Target, the methylated-DNA-[protein]-cysteine S-methyltransferase DNA binding domain-containing protein from Planctomycetaceae: MSSSRAQAVADVLYELKQAEKLGTLTGVARKAGFNPGVNGKTALNVLDNVRREWPHLQWWRVVKDDGTLCFSEQADLLTRQGISVADDGKSVLVDERVVMEFTAEALSTPKKPVPMN

Starting nanobody, numbered sequentially along the chain: QVQLVESGGGVVQPGRSLRLSCAASGSTFSDYMMGWYRQAPGKQRELVASINSSGDRTNYADSVKGRFTISRDNSKNTMYLQMNSLKPEDTAVYYCYAVPKDVKSLFRPSLFYYWGQGTQVTVSS

The predicted pose of the binder on its target:
């Protein structure tokens, strides 16, 4: 994919990196200015091209809309960066606030989970 | 409702080893994935290592990979963290946690975490 879509997704990945958040396939595609396609297939194809062409970018921050992983190698990359994955290794375990809302980014103060029972 | 109790923390010199244990009670241990977080003074809590419910998948933070080993013995309802080649930056309170293996993403999985009370690890000369 040599389209402007791949470059636009790369720009969105930089935004996710700076915010330290995850993005969904549909959210990333819409922010990048294109239709994600049926079940996000277009967005997934563009993300896959970005992953192969620019493997140093943090493409692993993008998950499917239900939190399942787009690629199997994401699990290791996410956990290396301190992001939890589910028991079967196929989805992230994060509260929805960790996922970026592109239409109205919430101003957040850091919230510490209470570590005690 | 699972209850978790950590043990094995202490004060050690750099380069030495410690083994943390996390004993679980009150529920079926094999229904939980588990792991360790740590929190140093003035820092946010960080994931150290995790292990799935069957014990066949482990994950490590980059800062401990190659030095720490997580394991579990479901017959003893106990999870372990073997910490080798300890460094001063490993100084923290270490918390074990457990999450039911059926918890899925994006519906506040943090509400389903169970936490121990923590055990102090201090690495200093």
């Amino acid at each position: 994919m040599s389209s402007s879509r791949a470059q636009a997704v790369a720009d969105v990945l930089y935004e996710l990196k700076q915010a330290e958040k995850l993005g969904t396939l549909t959210g990333v595609a819409r922010k990048a200015g294109f239709n994600p396609g049926v079940n996000g297939k277009t967005a997934l194809n563009v993300l896959d091209n970005v992953r192969r062409e620019w493997p140093h970018l943090q493409w692993w921050r993008v998950v499917k809309d239900d939190g399942t992983l787009c690629f199997s190698e994401q699990a290791d990359l996410l956990t290396r960066q301190g992001i939890s994955v589910a028991d079967d290794g196929k989805s992230v375990l994060v509260d929805e606030r960790v996922v970026m809302e592109f239409t109205a980014e919430a101003l957040s103060t850091p919230k510490k989970p209470v570590p005690m029972n | 409702q699972v209850q978790l109790v950590e043990s094995g923390g202490g004060v050690v010199q750099p380069g030495r080893s410690l083994r943390l244990s996390c004993a679980a009670s009150g529920s079926t241990f094999s229904d939980y994935m588990m792991g360790w977080y740590r929190q140093a003074p003035g820092k946010q809590r960080e994931l150290v290592a995790s292990i799935n419910s069957s014990g066949d998948r482990t994950n490590y933070a980059d800062s401990v990979k190659g030095r720490f080993t997580i394991s579990r013995d479901n017959s003893k309802n106990t999870m372990y963290l073997q910490m080798n080649s300890l460094k001063p930056e490993d100084t923290a309170v270490y918390y074990c946690y457990a999450v039911p293996k059926d918890v899925k993403s994006l519906f506040r999985p943090s509400l389903f975490y169970y936490w121990g009370q923590g055990t102090q690890v201090t690495v200093s000369s």

All structures and binding outcomes below were predicted by computation, and none was measured.

## Variant 1: V103H and S105Y

Both mutations lay in the binder's CDR3, where V103 grazed target A86 and L93, and S105 touched target G67 and hydrogen-bonded to the V92 backbone. Predicted binding was greatly reduced, and the starting design remained the parent. No reliable complex was modelled, but the two rings may have been too bulky for this stretch of loop.

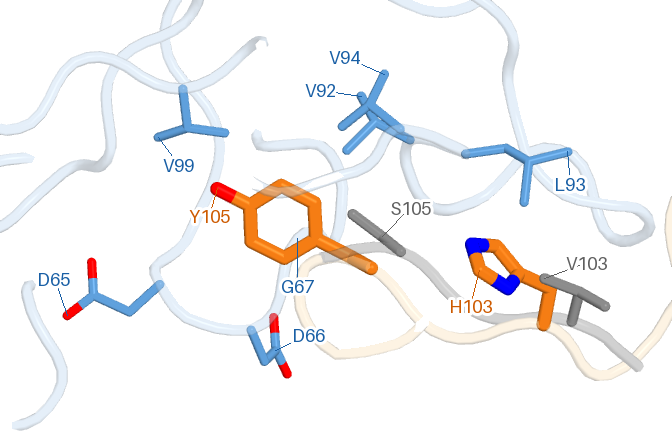
Binder S105Y and V103H near target G67, V92 and L93, with old side chains gray, new ones orange and target residues blue. Throughout, dashed lines are the polar contacts of just the one model drawn; only those that persist from model to model count as bonds in the text.

## Variant 2: N52P and V103K

N52 in CDR2 rested against target D87, while V103 lay at the edge of target A86 and L93. The variant was a poorer predicted binder and was dropped. Both new residues made only marginal contact. Binder F107 gained contacts, but R57 lost its hold on target D88 and G89, suggesting that proline disturbed CDR2.

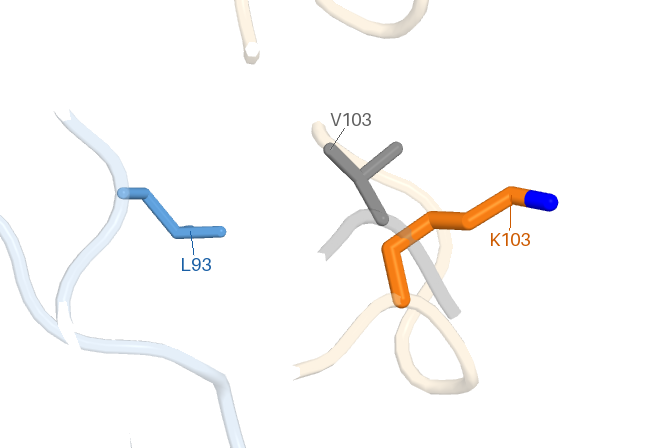
Binder V103K beside target L93.

## Variant 3: S105G and F107Y

In CDR3, S105 contacted target G67 and V92, whereas F107 had no consistent partner. Predicted binding improved, and this variant became the parent. The G105 backbone hydrogen-bonded to target S91 and the backbones of V92 and V94, and Y107 lay against target E96. Nearby, binder V103 and K104 settled against target L93 and S91, respectively. Removing the serine side chain probably let the two main chains approach, although neither mutation was tested alone.

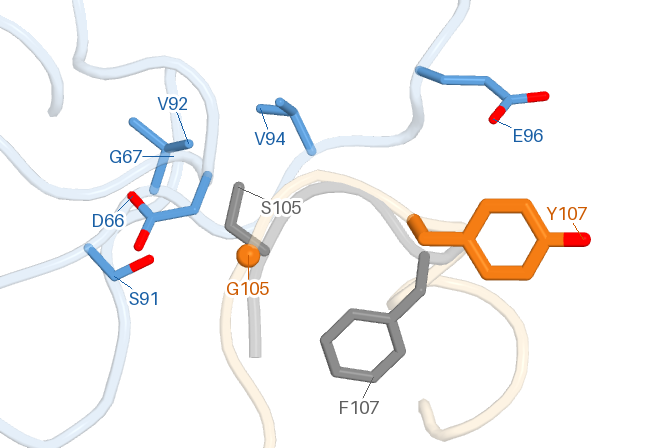
Binder S105G and F107Y with target S91, V92, V94 and E96.

## Variant 4: N59R and P109S

N59 in CDR2 touched target T79, and P109 in CDR3 lay across target L93, V94 and D95. The pair was expected to enhance affinity and was carried forward. R59 met A75 and T79 on the target helix and formed a salt bridge with D76, which binder K65 gave up. S109 hydrogen-bonded to target D95 and the V94 backbone, and binder Y107 gained a main-chain bond to V94. Replacing the rigid proline may have let CDR3 pair more extensively with the target.

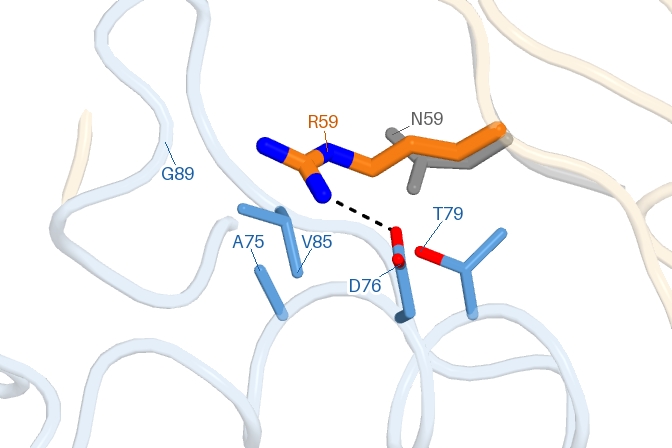
Binder N59R with target A75, D76 and T79.

## Variant 5: M33Q and S109R

M33 in CDR1 contacted target A86 and D87, and S109 engaged target L93 through D95. The result was a much poorer predicted binder, so the parent stood. Q33 kept the old contacts and added a hydrogen bond to the target D87 backbone, but R109 only brushed target D95. The long arginine, perhaps unable to fit where proline and serine had, was the likelier cause.

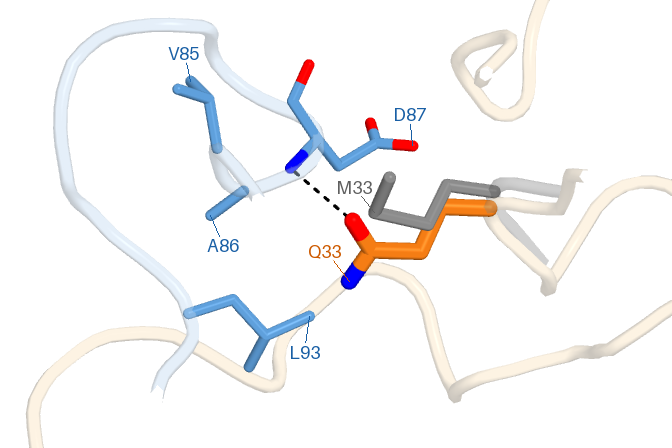
Binder M33Q with target A86, D87 and L93.

## Variant 6: S53D and R108Q

S53 in CDR2 hydrogen-bonded to target D87 through both backbone and side chain, and the R108 backbone in CDR3 bonded to target D95. Predicted binding fell sharply, and neither mutation was kept. The binder could not be placed with confidence. Adding a carboxylate beside D87 while removing a positive charge plausibly worked against this acidic surface.

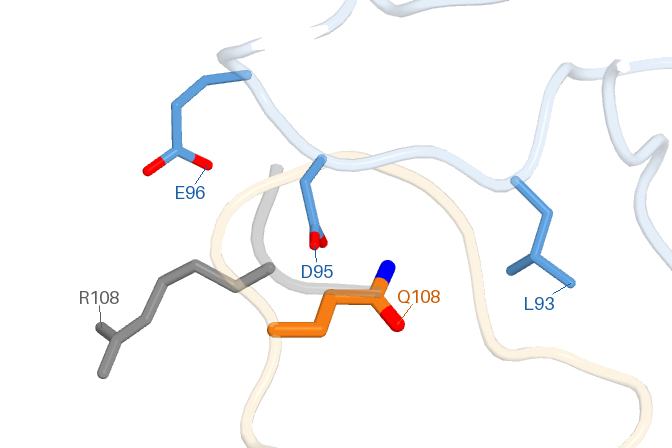
Binder R108Q, overlaid on the parent's pose, near target D95 and E96.

## Variant 7: S53T and S110P

Each serine gripped a target aspartate through its backbone and hydroxyl: S53 held D87, and S110 in CDR3 held D95. These mutations were expected to reduce affinity greatly and were discarded. No dependable pose emerged. Proline lacks both the amide hydrogen and the hydroxyl, and threonine's extra methyl may have crowded D87, so either could have been responsible.

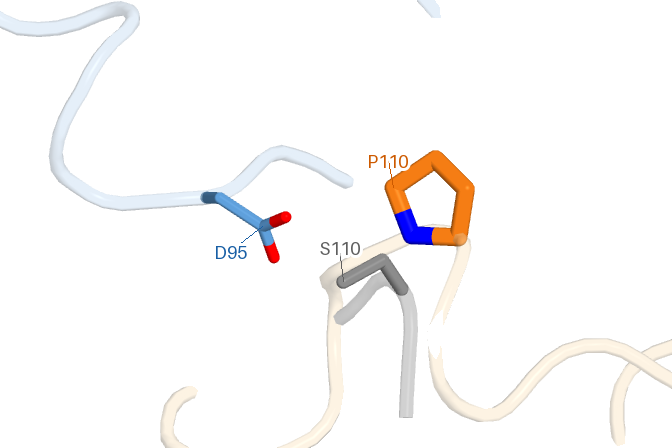
Binder S110P, overlaid on the parent's pose, beside target D95.

## Variant 8: V103N and Y113W

Both CDR3 residues leaned on target L93, and Y113 also hydrogen-bonded to target S84. A far poorer predicted binder resulted, leaving the parent in place. Its contacts were uncertain, but a polar amide may have suited the leucine poorly, and the larger tryptophan lacked tyrosine's hydroxyl.

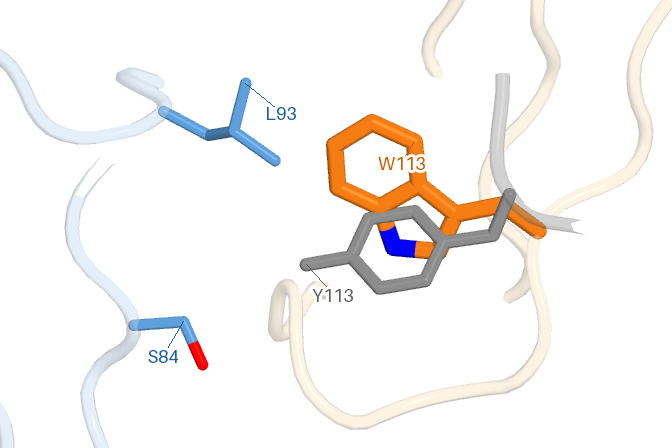
Binder Y113W with target S84 and L93.

## Variant 9: N52F and S53D

These CDR2 neighbors both engaged target D87, N52 by packing and S53 by hydrogen bonds. Predicted binding was greatly reduced, and the variant was set aside without a credible pose. Repulsion between binder D53 and target D87 was again plausible, possibly compounded by the bulk of phenylalanine.

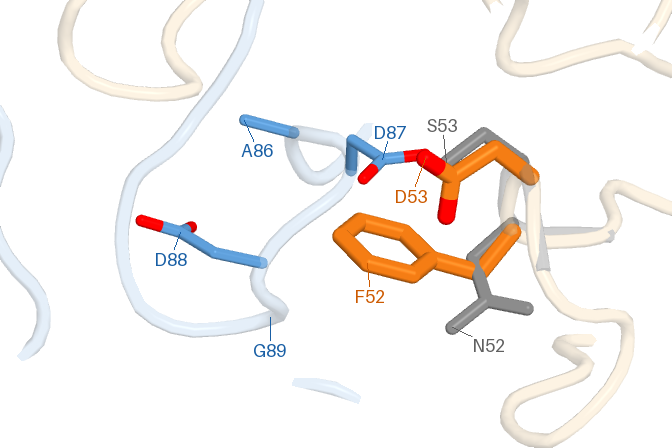
Binder N52F and S53D, overlaid on the parent's pose, near target A86 through G89.

## Variant 10: S53T and Y113D

In the parent, S53 bonded to target D87, and Y113 contacted target S84 and L93. The variant was a much poorer predicted binder and was not retained. Its placement was unresolved. Aspartate put a negative charge where a ring had covered the leucine, which probably added to any crowding by threonine.

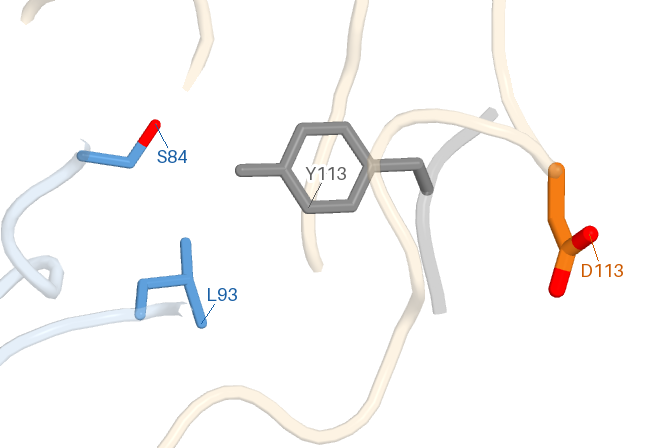
Binder Y113D, overlaid on the parent's pose, with target S84 and L93.

## Variant 11: R59G and L106I

R59 touched target A75 and T79 and paired with D76. L106 in CDR3 contacted target D66, G67, V92 and V99 and made a main-chain bond with E96. The variant was a better predicted binder and became the parent.

G59 scarcely reached target T79, while I106 nestled against target G67, E96 and V99. Binder K65 recovered its salt bridge with target D76, and binder R57 regained target G89 and the A86 backbone. Arginine at 59 thus appeared dispensable, perhaps because its neighbors compensated. The contacts of the two new residues did not themselves explain the gain.

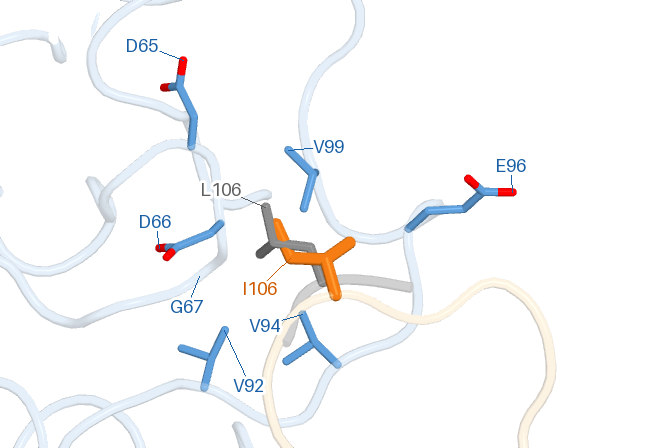
Binder L106I with target G67, V92, E96 and V99.

## Variant 12: S54N and G105A

S54 in CDR2 had no stable contact, whereas the G105 backbone bonded to target S91, V92 and V94. Predicted binding dropped steeply, and the parent was kept. N54 also found no partner, while A105 lost those hydrogen bonds, and binder V99 and Y107 came away from target L93. Even a methyl group at 105 apparently obstructed backbone pairing, consistent with the earlier gain when serine was removed.

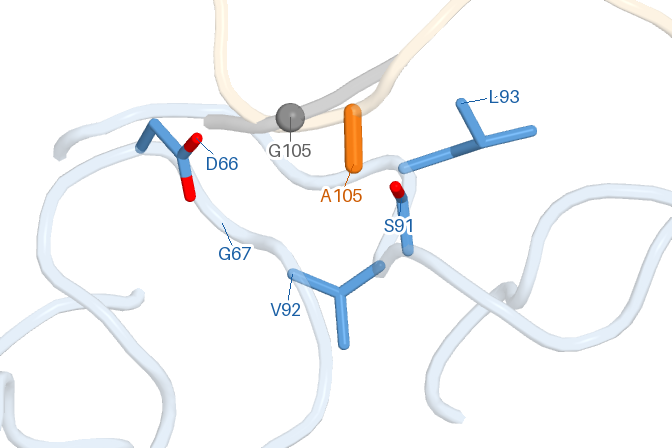
Binder G105A with target D66, S91, V92 and L93.

## Variant 13: R57K and K104R

R57 in CDR2 bonded to the backbones of target A86 and D87 and touched G89. K104 in CDR3 formed a salt bridge with target D88 and rested on S91. The exchange was expected to reduce affinity substantially and was rejected. No trustworthy complex was obtained. Since both charges were preserved, side-chain shape or hydrogen-bond geometry probably mattered at one or both sites.

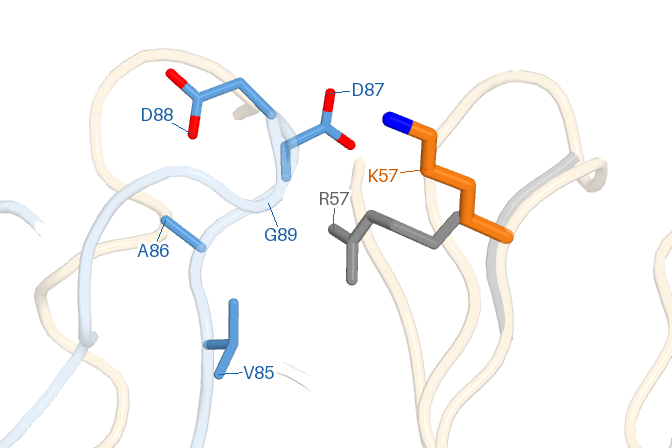
Binder R57K, overlaid on the parent's pose, with target A86, D87 and G89.

## Variant 14: S53M and G59D

Within CDR2, S53 held target D87, and G59 skimmed target T79. This was a far poorer predicted binder, and it was not pursued. The modelled pose was unreliable, but methionine could not replace serine's hydroxyl, and aspartate may have been repelled by target D76.

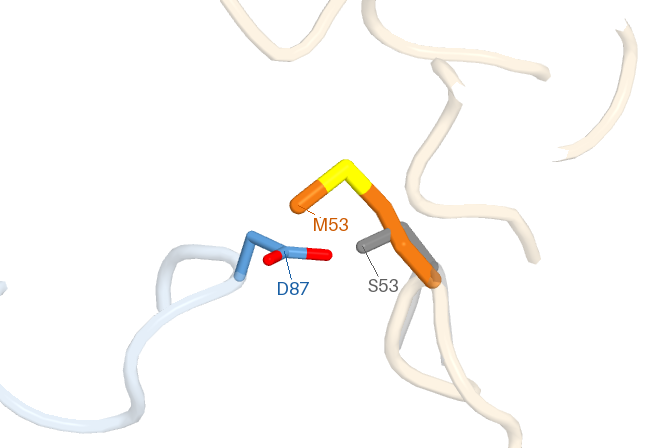
Binder S53M, overlaid on the parent's pose, beside target D87.

## Variant 15: V103F and K104L

V103 lightly touched target A86 and L93, and K104 engaged target D88 and S91. Predicted binding was severely reduced, so the parent was retained. No convincing pose was found. Leucine could not form the salt bridge, and phenylalanine may have been too large.

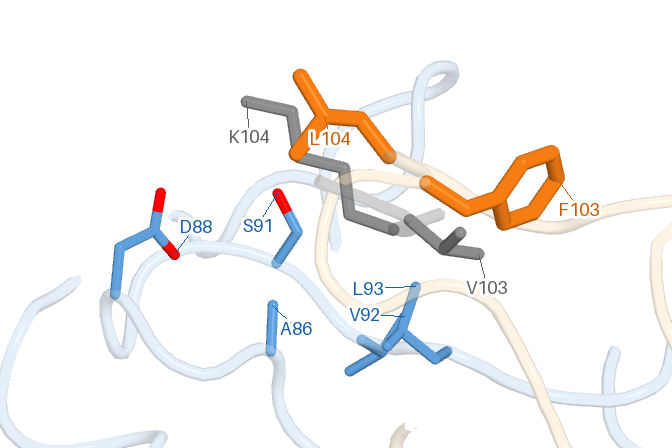
Binder K104L and V103F with target A86, D88, S91 and L93.

## The resulting design

Variant 11 was the best overall and a far better predicted binder than the starting nanobody, from which it differed by N59G, S105G, L106I, F107Y and P109S.

Final sequence: QVQLVESGGGVVQPGRSLRLSCAASGSTFSDYMMGWYRQAPGKQRELVASINSSGDRTGYADSVKGRFTISRDNSKNTMYLQMNSLKPEDTAVYYCYAVPKDVKGIYRSSLFYYWGQGTQVTVSS

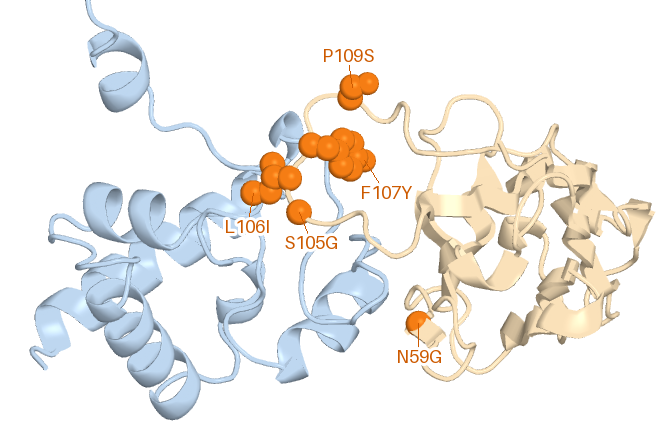
The whole final complex, with the target pale blue, the binder pale orange and side chains that differ from the start as orange spheres.

The predictions favored a CDR3 that paired its backbone with target V92, V94 and E96, using glycine at binder 105 and the main chain of Y107. Hydrophobic and aromatic side chains flanked this pairing, with binder I106 against target G67 and V99, and binder V99, Y107 and F112 around target L93.

The target's acidic residues favored polar or basic partners: binder N52 and a small, hydrogen-bonding S53 at D87, R57 along the adjoining backbone, and K65, K104 and R108 opposite target D76, D88 and E96, respectively. Binder D62 supplied the opposite charge for target R80, and binder position 59 needed no side chain.

Although mutations were only assessed in pairs, the predictions argued against a side chain at binder 105, arginine at 109, proline at 110, new acidic residues facing target aspartates, and every tested replacement of N52, S53, R57, V103, K104 or Y113.